The target is a nucleotidyltransferase from Eubacteriales, or possibly one domain of it, and the binder is a helical miniprotein of 70 residues.

Target sequence: MIYTVDEIRAIMSPIAAIHGVKRVSLFGSYARGEATEDSDVDLLIDRGAIRTAFQMGDLYEELSDALAKELDLVTTKGVGRQFRENIMRDEVLLWDSMDGSDRPTSPSAV

Starting binder: SSKEELAELKKEFKKVIKKADDKTRFRLGRQFKKVKIAFEMEDIDEEEKDYQTRLVEKLQKEMEEFKKEQ

Backbone model:
Amino acid sequence: MIYTVDEIRAIMSPIAAIHGVKRVSLFGSYARGEATEDSDVDLLIDRGAIRTAFQMGDLYEELSDALAKELDLVTTKGVGRQFRENIMRDEVLLWDSMDGSDRPTSPSAV
Amino acid sequence: SSKEELAELKKEFKKVIKKADDKTRFRLGRQFKKVKIAFEMEDIDEEEKDYQTRLVEKLQKEMEEFKKEQ
């Protein structure tokens, strides 16, 4: 199965909100529109309220369960500058807790 | 060091999953990803270190159980 960007956003957004994540971006093959059935979902996380490895591992578990795919989480603070610059070209914003602009992250299930 | 510990664990993990079926490879892969995340977090206190240790021990135990079943 190959998700669309909108499907990934719809699945991960409520989880990101509950965990207090500041920002989530997609990178890698999914962000480039080159995903295959074997591709990982690659997420760049700005931690926000998440402070501990236990909290980050809990986030990983929920996202991994919801997506039912290989998931790779990296944090903005944990990556080197060159890696961050490399993914900025292809990065697709999925969730931003601070910018309340009209992103397609609000499913009807309110 | 933490980096050396993770590298040694990764070598053992790779040997184990090379022999594993797809179900076991997926299950252990998720456990290893949690270990990797815990080692990559920067601000570790004693509670975080204890959590890291428990994750490593759980992964090692499950790898040993897989080896015994093969």

The target site spans a helical stretch from Ala53 to Asp65, a strand from Leu71 to Thr75, and nearby residues including Asp40, Arg47, Thr52, Glu70 and Gly78. All structures and outcomes here come from a model's predictions, and none is an experimental measurement. Each variant applies one or more swaps to the baseline, the best binder so far. The first baseline is the starting binder, which the model cannot place reliably on the target.

## Variant 1: K33I

K33I, in the binder's second helix, leaves predicted binding essentially unchanged. Ile33 rests against target Tyr60, but this nonpolar contact brings no clear gain, and the swap is not kept.

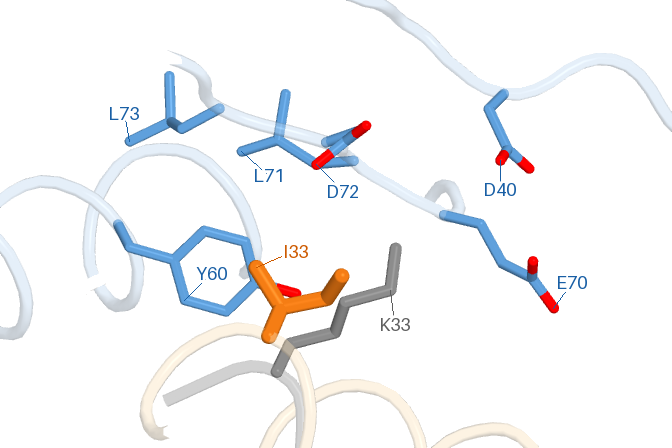
K33I near target Asp40, Tyr60 and Glu70 to Leu73, with the old side chain gray, the new one orange and target residues blue. Throughout, dashed lines are the polar contacts of just the one model drawn; the text follows the consensus of the predictions, so the two can differ.

## Variant 2: Y51K

With Y51K, in the third helix, the binder is less likely to bind, by the model. Neither version has a reliable placement, so contacts cannot explain the decline. Tyr51 stays.

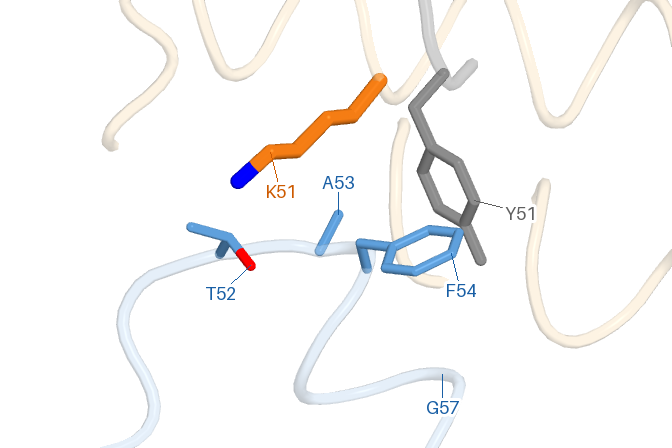
Y51K with target Thr52, Ala53, Phe54 and Gly57.

## Variant 3: E40Q and Y51D

Together, E40Q and Y51D are expected to enhance affinity. The binder now has a defined position: its Gln40, in the second helix, lies against target Val74 and hydrogen-bonds to the Thr75 backbone, while its Asp51 meets target Phe54. Unlike glutamate, glutamine can donate a hydrogen bond, which may suit a strand edge, though neither swap is tested alone. This variant becomes the baseline.

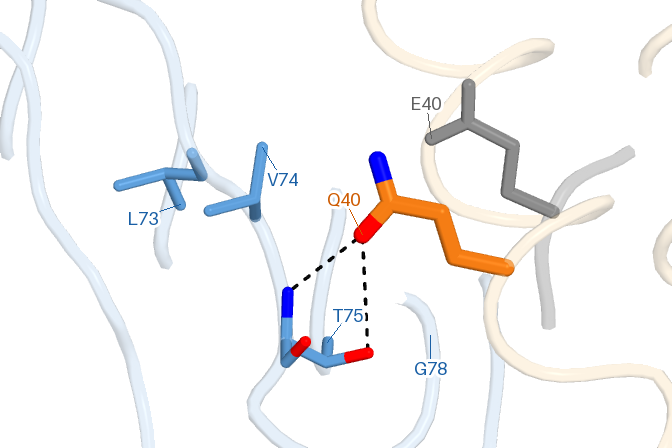
E40Q beside target Leu73, Val74, Thr75 and Gly78.

## Variant 4: K15R, M41F and D51Y

The modelled interaction gets stronger with K15R, M41F and D51Y. In the binder's loop, Phe41 keeps methionine's contacts with target Arg47, Thr52 and Met56 and adds Arg51 and Ala53. Restored Tyr51 covers target Ala53 as well as Phe54, while Arg15, in the first helix, stays clear of the interface.

Elsewhere, binder Lys33 trades its salt bridge to target Asp72 for one to Asp40, and binder Lys36 takes over Asp72. Binder Gln40 gains a bond to the target Leu73 backbone, while binder Lys34 and Leu55 leave target Gly57 and Phe54, respectively. Broader aromatic coverage plausibly helps, but the credit cannot be divided. All three swaps carry forward.

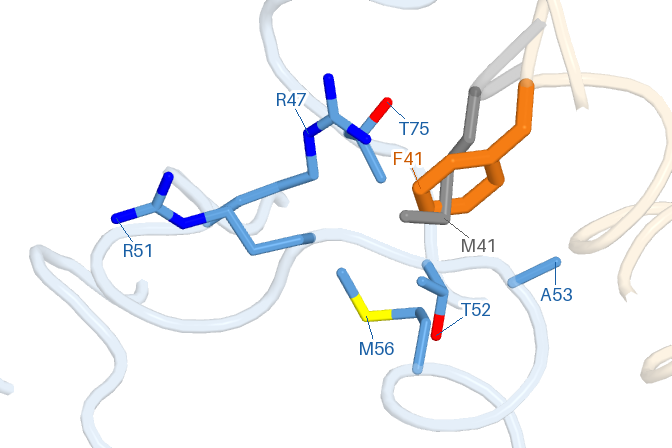
M41F among target Arg47, Arg51, Thr52, Ala53, Met56 and Thr75.

## Variant 5: F26M and I37K

F26M and I37K, both in the second helix, are predicted to impair binding severely. In the baseline, Phe26 lies along target Ala68 to Glu70, and Ile37 sits among Met56, Tyr60 and Leu73; the variant has no dependable placement. Putting a charge into that nonpolar patch is a likely cause, although F26M may contribute. Both are discarded.

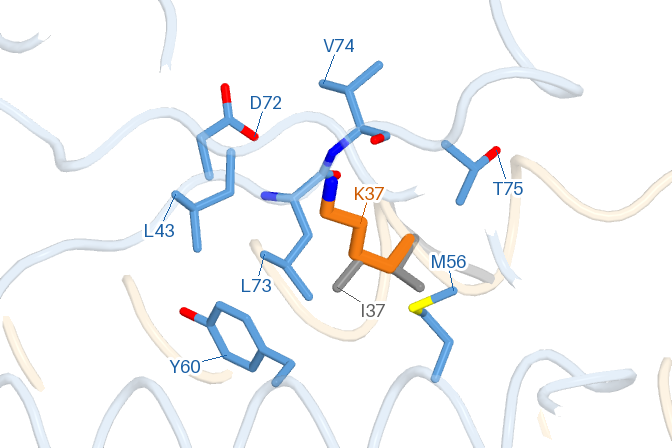
I37K, laid onto the earlier design's pose, near target Met56, Tyr60 and Asp72 to Thr75.

## Variant 6: K34L and Q40L

The pair K34L and Q40L is expected to reduce affinity. Leu34, in the second helix, still touches target Tyr60 and Glu61 and reaches Gly57, but cannot form lysine's salt bridge to Glu61. Leu40 only grazes target Leu73 and Thr75, where glutamine made hydrogen bonds. Binder Arg30 also loses its bridge to Glu61. These polar losses probably account for the decline, and the baseline stands.

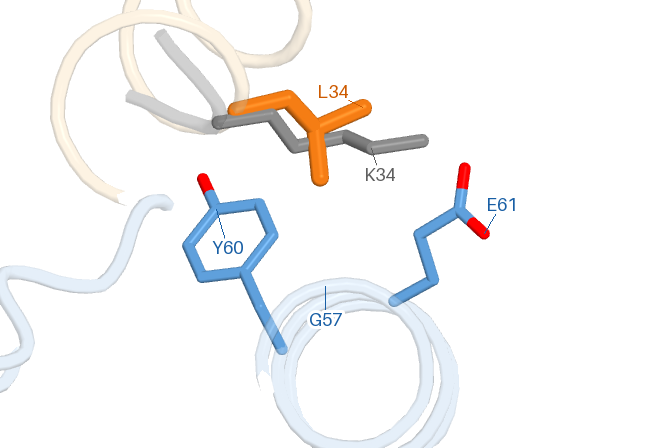
K34L with target Gly57, Tyr60 and Glu61.

## Variant 7: F26D

F26D is predicted to improve binding. Asp26 gives up phenylalanine's contacts with target Ala68, Lys69 and Glu70 and forms no lasting ones, while binder Arg30 gains contact with target Ser64. Removing the ring may let the helix settle better, but the contacts offer only a partial explanation. The swap joins the baseline.

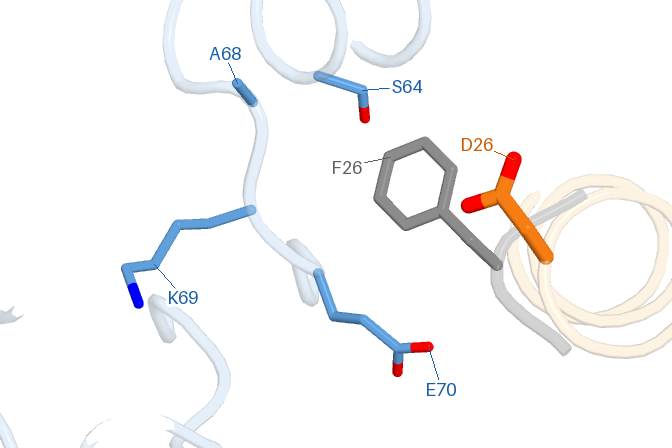
F26D near target Ser64, Ala68, Lys69 and Glu70.

## Variant 8: R30K

With R30K, in the second helix, the modelled interaction gets weaker. Arg30 lies against target Tyr60 and Ser64 and forms salt bridges with Glu61 and Asp65, whereas lysine keeps only Tyr60. Since the charge is the same, arginine's reach and broad guanidinium group appear to matter. Arg30 is retained.

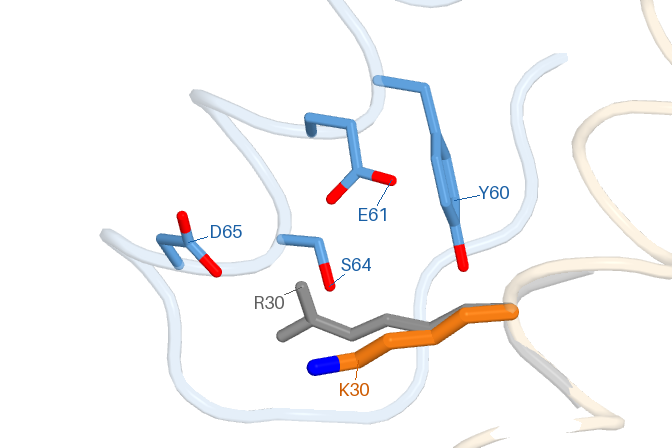
R30K with target Tyr60, Glu61, Ser64 and Asp65.

## Variant 9: I37A

I37A makes the binder far less likely to bind, by the model. Alanine is too short to fill isoleucine's place among target Met56, Tyr60 and Leu73, and the binder loses its defined position. This single swap points to Ile37 as a hydrophobic anchor, and it is not adopted.

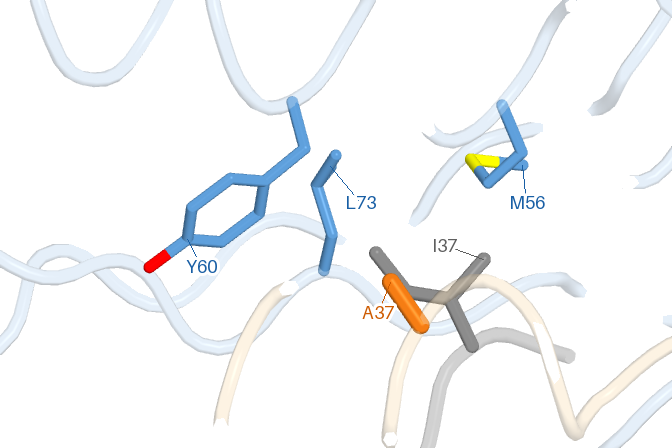
I37A with target Met56, Tyr60 and Leu73.

## Variant 10: G29L and F41Q

A large drop in affinity is expected from G29L with F41Q. Binder Gly29, in the second helix, only brushes target Tyr60, and Phe41 nestles between target Arg47, Arg51 to Ala53, and Met56. The model cannot place the variant with confidence. Leucine may crowd the interface, glutamine may be a poor substitute for the ring, or both. Neither is kept.

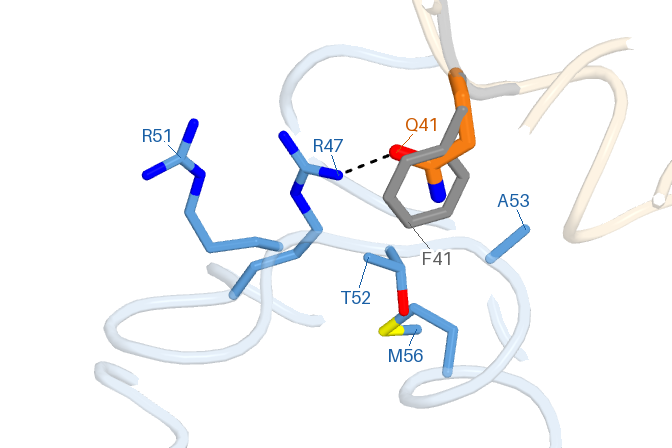
F41Q among target Arg47, Arg51, Thr52, Ala53 and Met56.

## Variant 11: R30H, K33Y and Y51V

Combining R30H, K33Y and Y51V weakens the modelled interaction sharply. No reliable complex remains. The swaps remove Arg30's salt bridges to target Glu61 and Asp65, Lys33's bridge to Asp40 and bond to the Leu71 backbone, and Tyr51's ring over Ala53 and Phe54. Any of these losses could matter, and the baseline is unchanged.

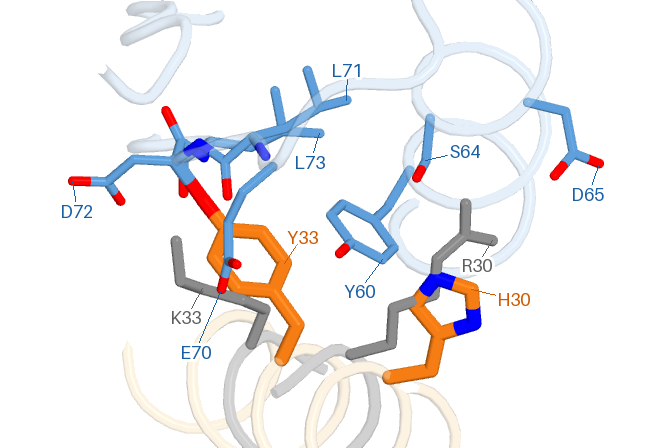
K33Y and R30H near target Tyr60, Ser64, Asp65 and Glu70 to Leu73.

## Variant 12: R30S, Q40Y and R54N

R30S, Q40Y and R54N together are predicted to impair binding greatly. The binder's placement becomes uncertain. Serine cannot reproduce Arg30's salt bridges, and tyrosine may be too bulky where Gln40 hydrogen-bonds to target Leu73 and Thr75. Binder Arg54, in the third helix, has no persistent target contact to lose, making it the least likely cause. All three are dropped.

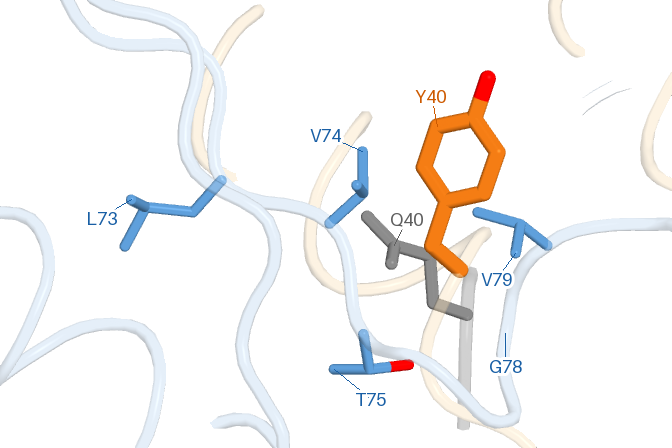
Q40Y near target Leu73, Val74, Thr75, Gly78 and Val79.

## Variant 13: K33Q and K34I

By the model, binding is much less likely with K33Q and K34I. Both new side chains still touch target Tyr60, and Ile34 still meets Glu61. However, the salt bridges to target Asp40 and Glu61 disappear, as does the bond to the Leu71 backbone. Contact without positive charge seems insufficient on this acidic surface, so both lysines stay.

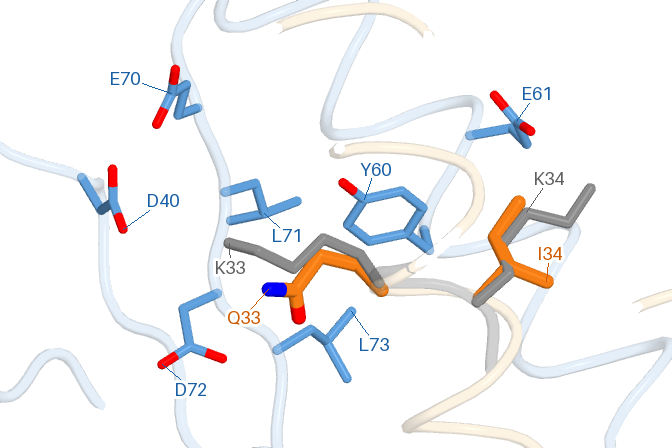
K33Q and K34I with target Asp40, Tyr60, Glu61 and Glu70 to Leu73.

## Variant 14: R54K

R54K has little effect on expected affinity. Neither arginine nor lysine at this binder position holds a contact with the target, which fits the neutral result. The baseline keeps Arg54.

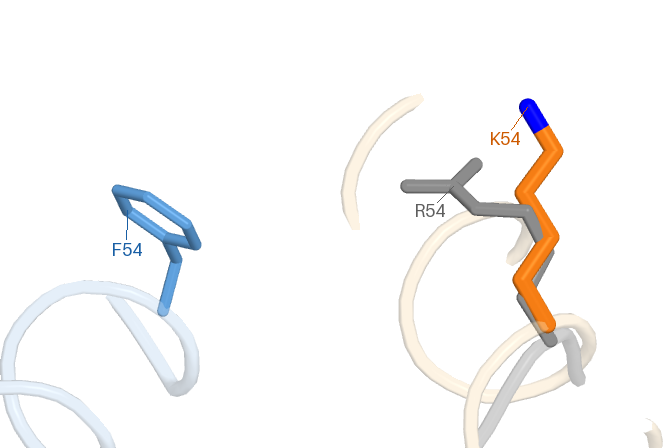
Binder swap R54K with target Phe54.

## Variant 15: A38V

A38V, in the second helix, is expected to enhance affinity. Alanine lightly touches target Ala53, and valine also skims Gly57. Binder Lys33 gains a salt bridge to target Glu70, and binder Arg30 a backbone hydrogen bond with Tyr60. Against this, binder Lys33 and Gln40 lose their bonds to the target Leu71 and Leu73 backbones, and binder Asp26 nears the like-charged Glu70. The benefit may come from a small repositioning of the helix more than from valine's own contacts. This variant becomes the baseline.

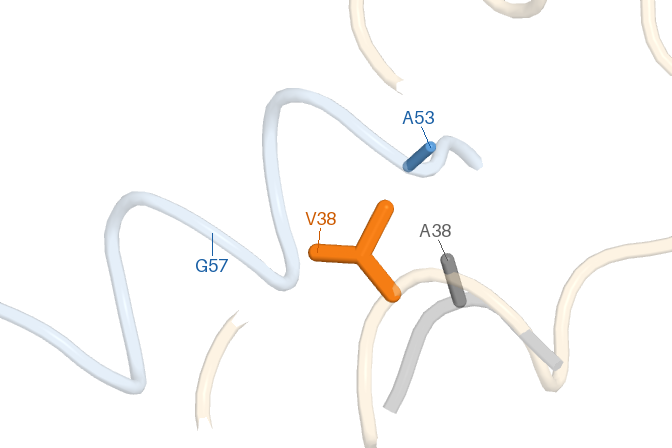
A38V with target Ala53 and Gly57.

## Variant 16: R30K

On the Val38 baseline, R30K is predicted to impair binding. Lysine preserves the backbone hydrogen bond with target Tyr60 but loses the packing against Tyr60 and Ser64 and the salt bridges to Glu61 and Asp65. As in variant 8, charge alone appears inadequate, and arginine stays.

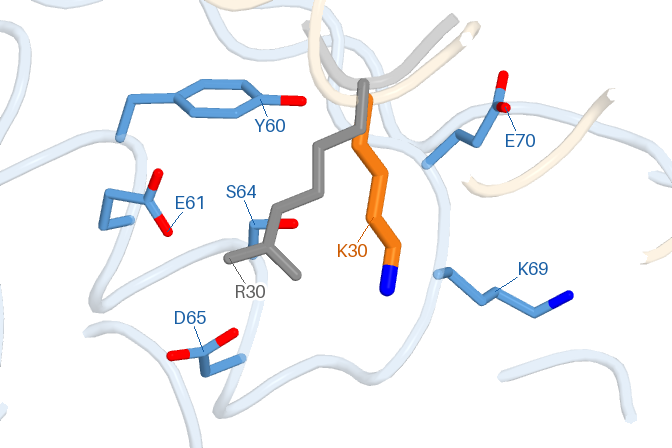
R30K near target Tyr60, Glu61, Ser64, Asp65, Lys69 and Glu70.

## Variant 17: Q40R

The modelled interaction gets far weaker with Q40R. Gln40 hydrogen-bonds to the side chain and backbone of target Thr75 and rests against Gly78; with arginine, the model finds no convincing placement. A longer, charged side chain probably fits this spot poorly, and the swap is rejected.

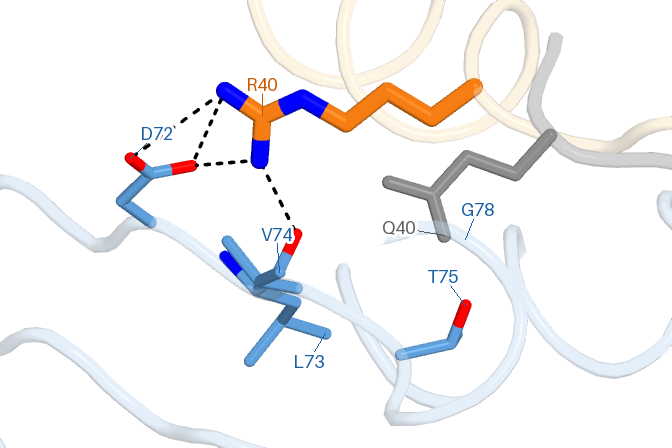
Q40R beside target Asp72 to Thr75 and Gly78.

## What the predictions favor

The best design is variant 15, which differs from the start by K15R, F26D, A38V, E40Q and M41F. It is far more likely to bind than the starting binder, by the model, and its interface is predicted with confidence.

Final binder: SSKEELAELKKEFKRVIKKADDKTRDRLGRQFKKVKIVFQFEDIDEEEKDYQTRLVEKLQKEMEEFKKEQ

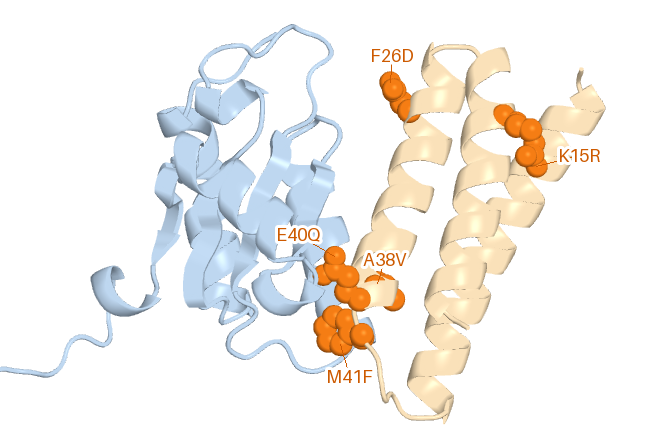
The final complex, with the target pale blue, the binder pale orange and side chains that differ from the start as orange spheres.

The predictions favor a binder whose second helix combines a hydrophobic anchor with positive charges. Ile37 supplies the anchor, against target Met56, Tyr60, Leu73 and Val74. Binder Arg30 pairs with target Glu61 and Asp65, Lys33 with Asp40 and Glu70, Lys34 with Glu61, and Lys36 with Asp72. At binder position 40, a neutral amide suits target Thr75.

Beyond that helix, binder Phe41 covers the patch between target Arg47 and Met56, while binder Glu47, Glu48 and Tyr51 gather around target Phe54. The aromatic residues appear useful, though their individual contributions remain uncertain. Valine is favored over alanine at binder position 38, and aspartate over phenylalanine at 26.

Single swaps argue against shrinking binder Ile37, replacing Arg30 even with lysine, or putting arginine at 40. Combined swaps suggest, less firmly, avoiding a charge at 37, leucine or tyrosine at 40, a bulky residue at 29 together with a polar one at 41, and the joint loss of positive charge at 33 and 34.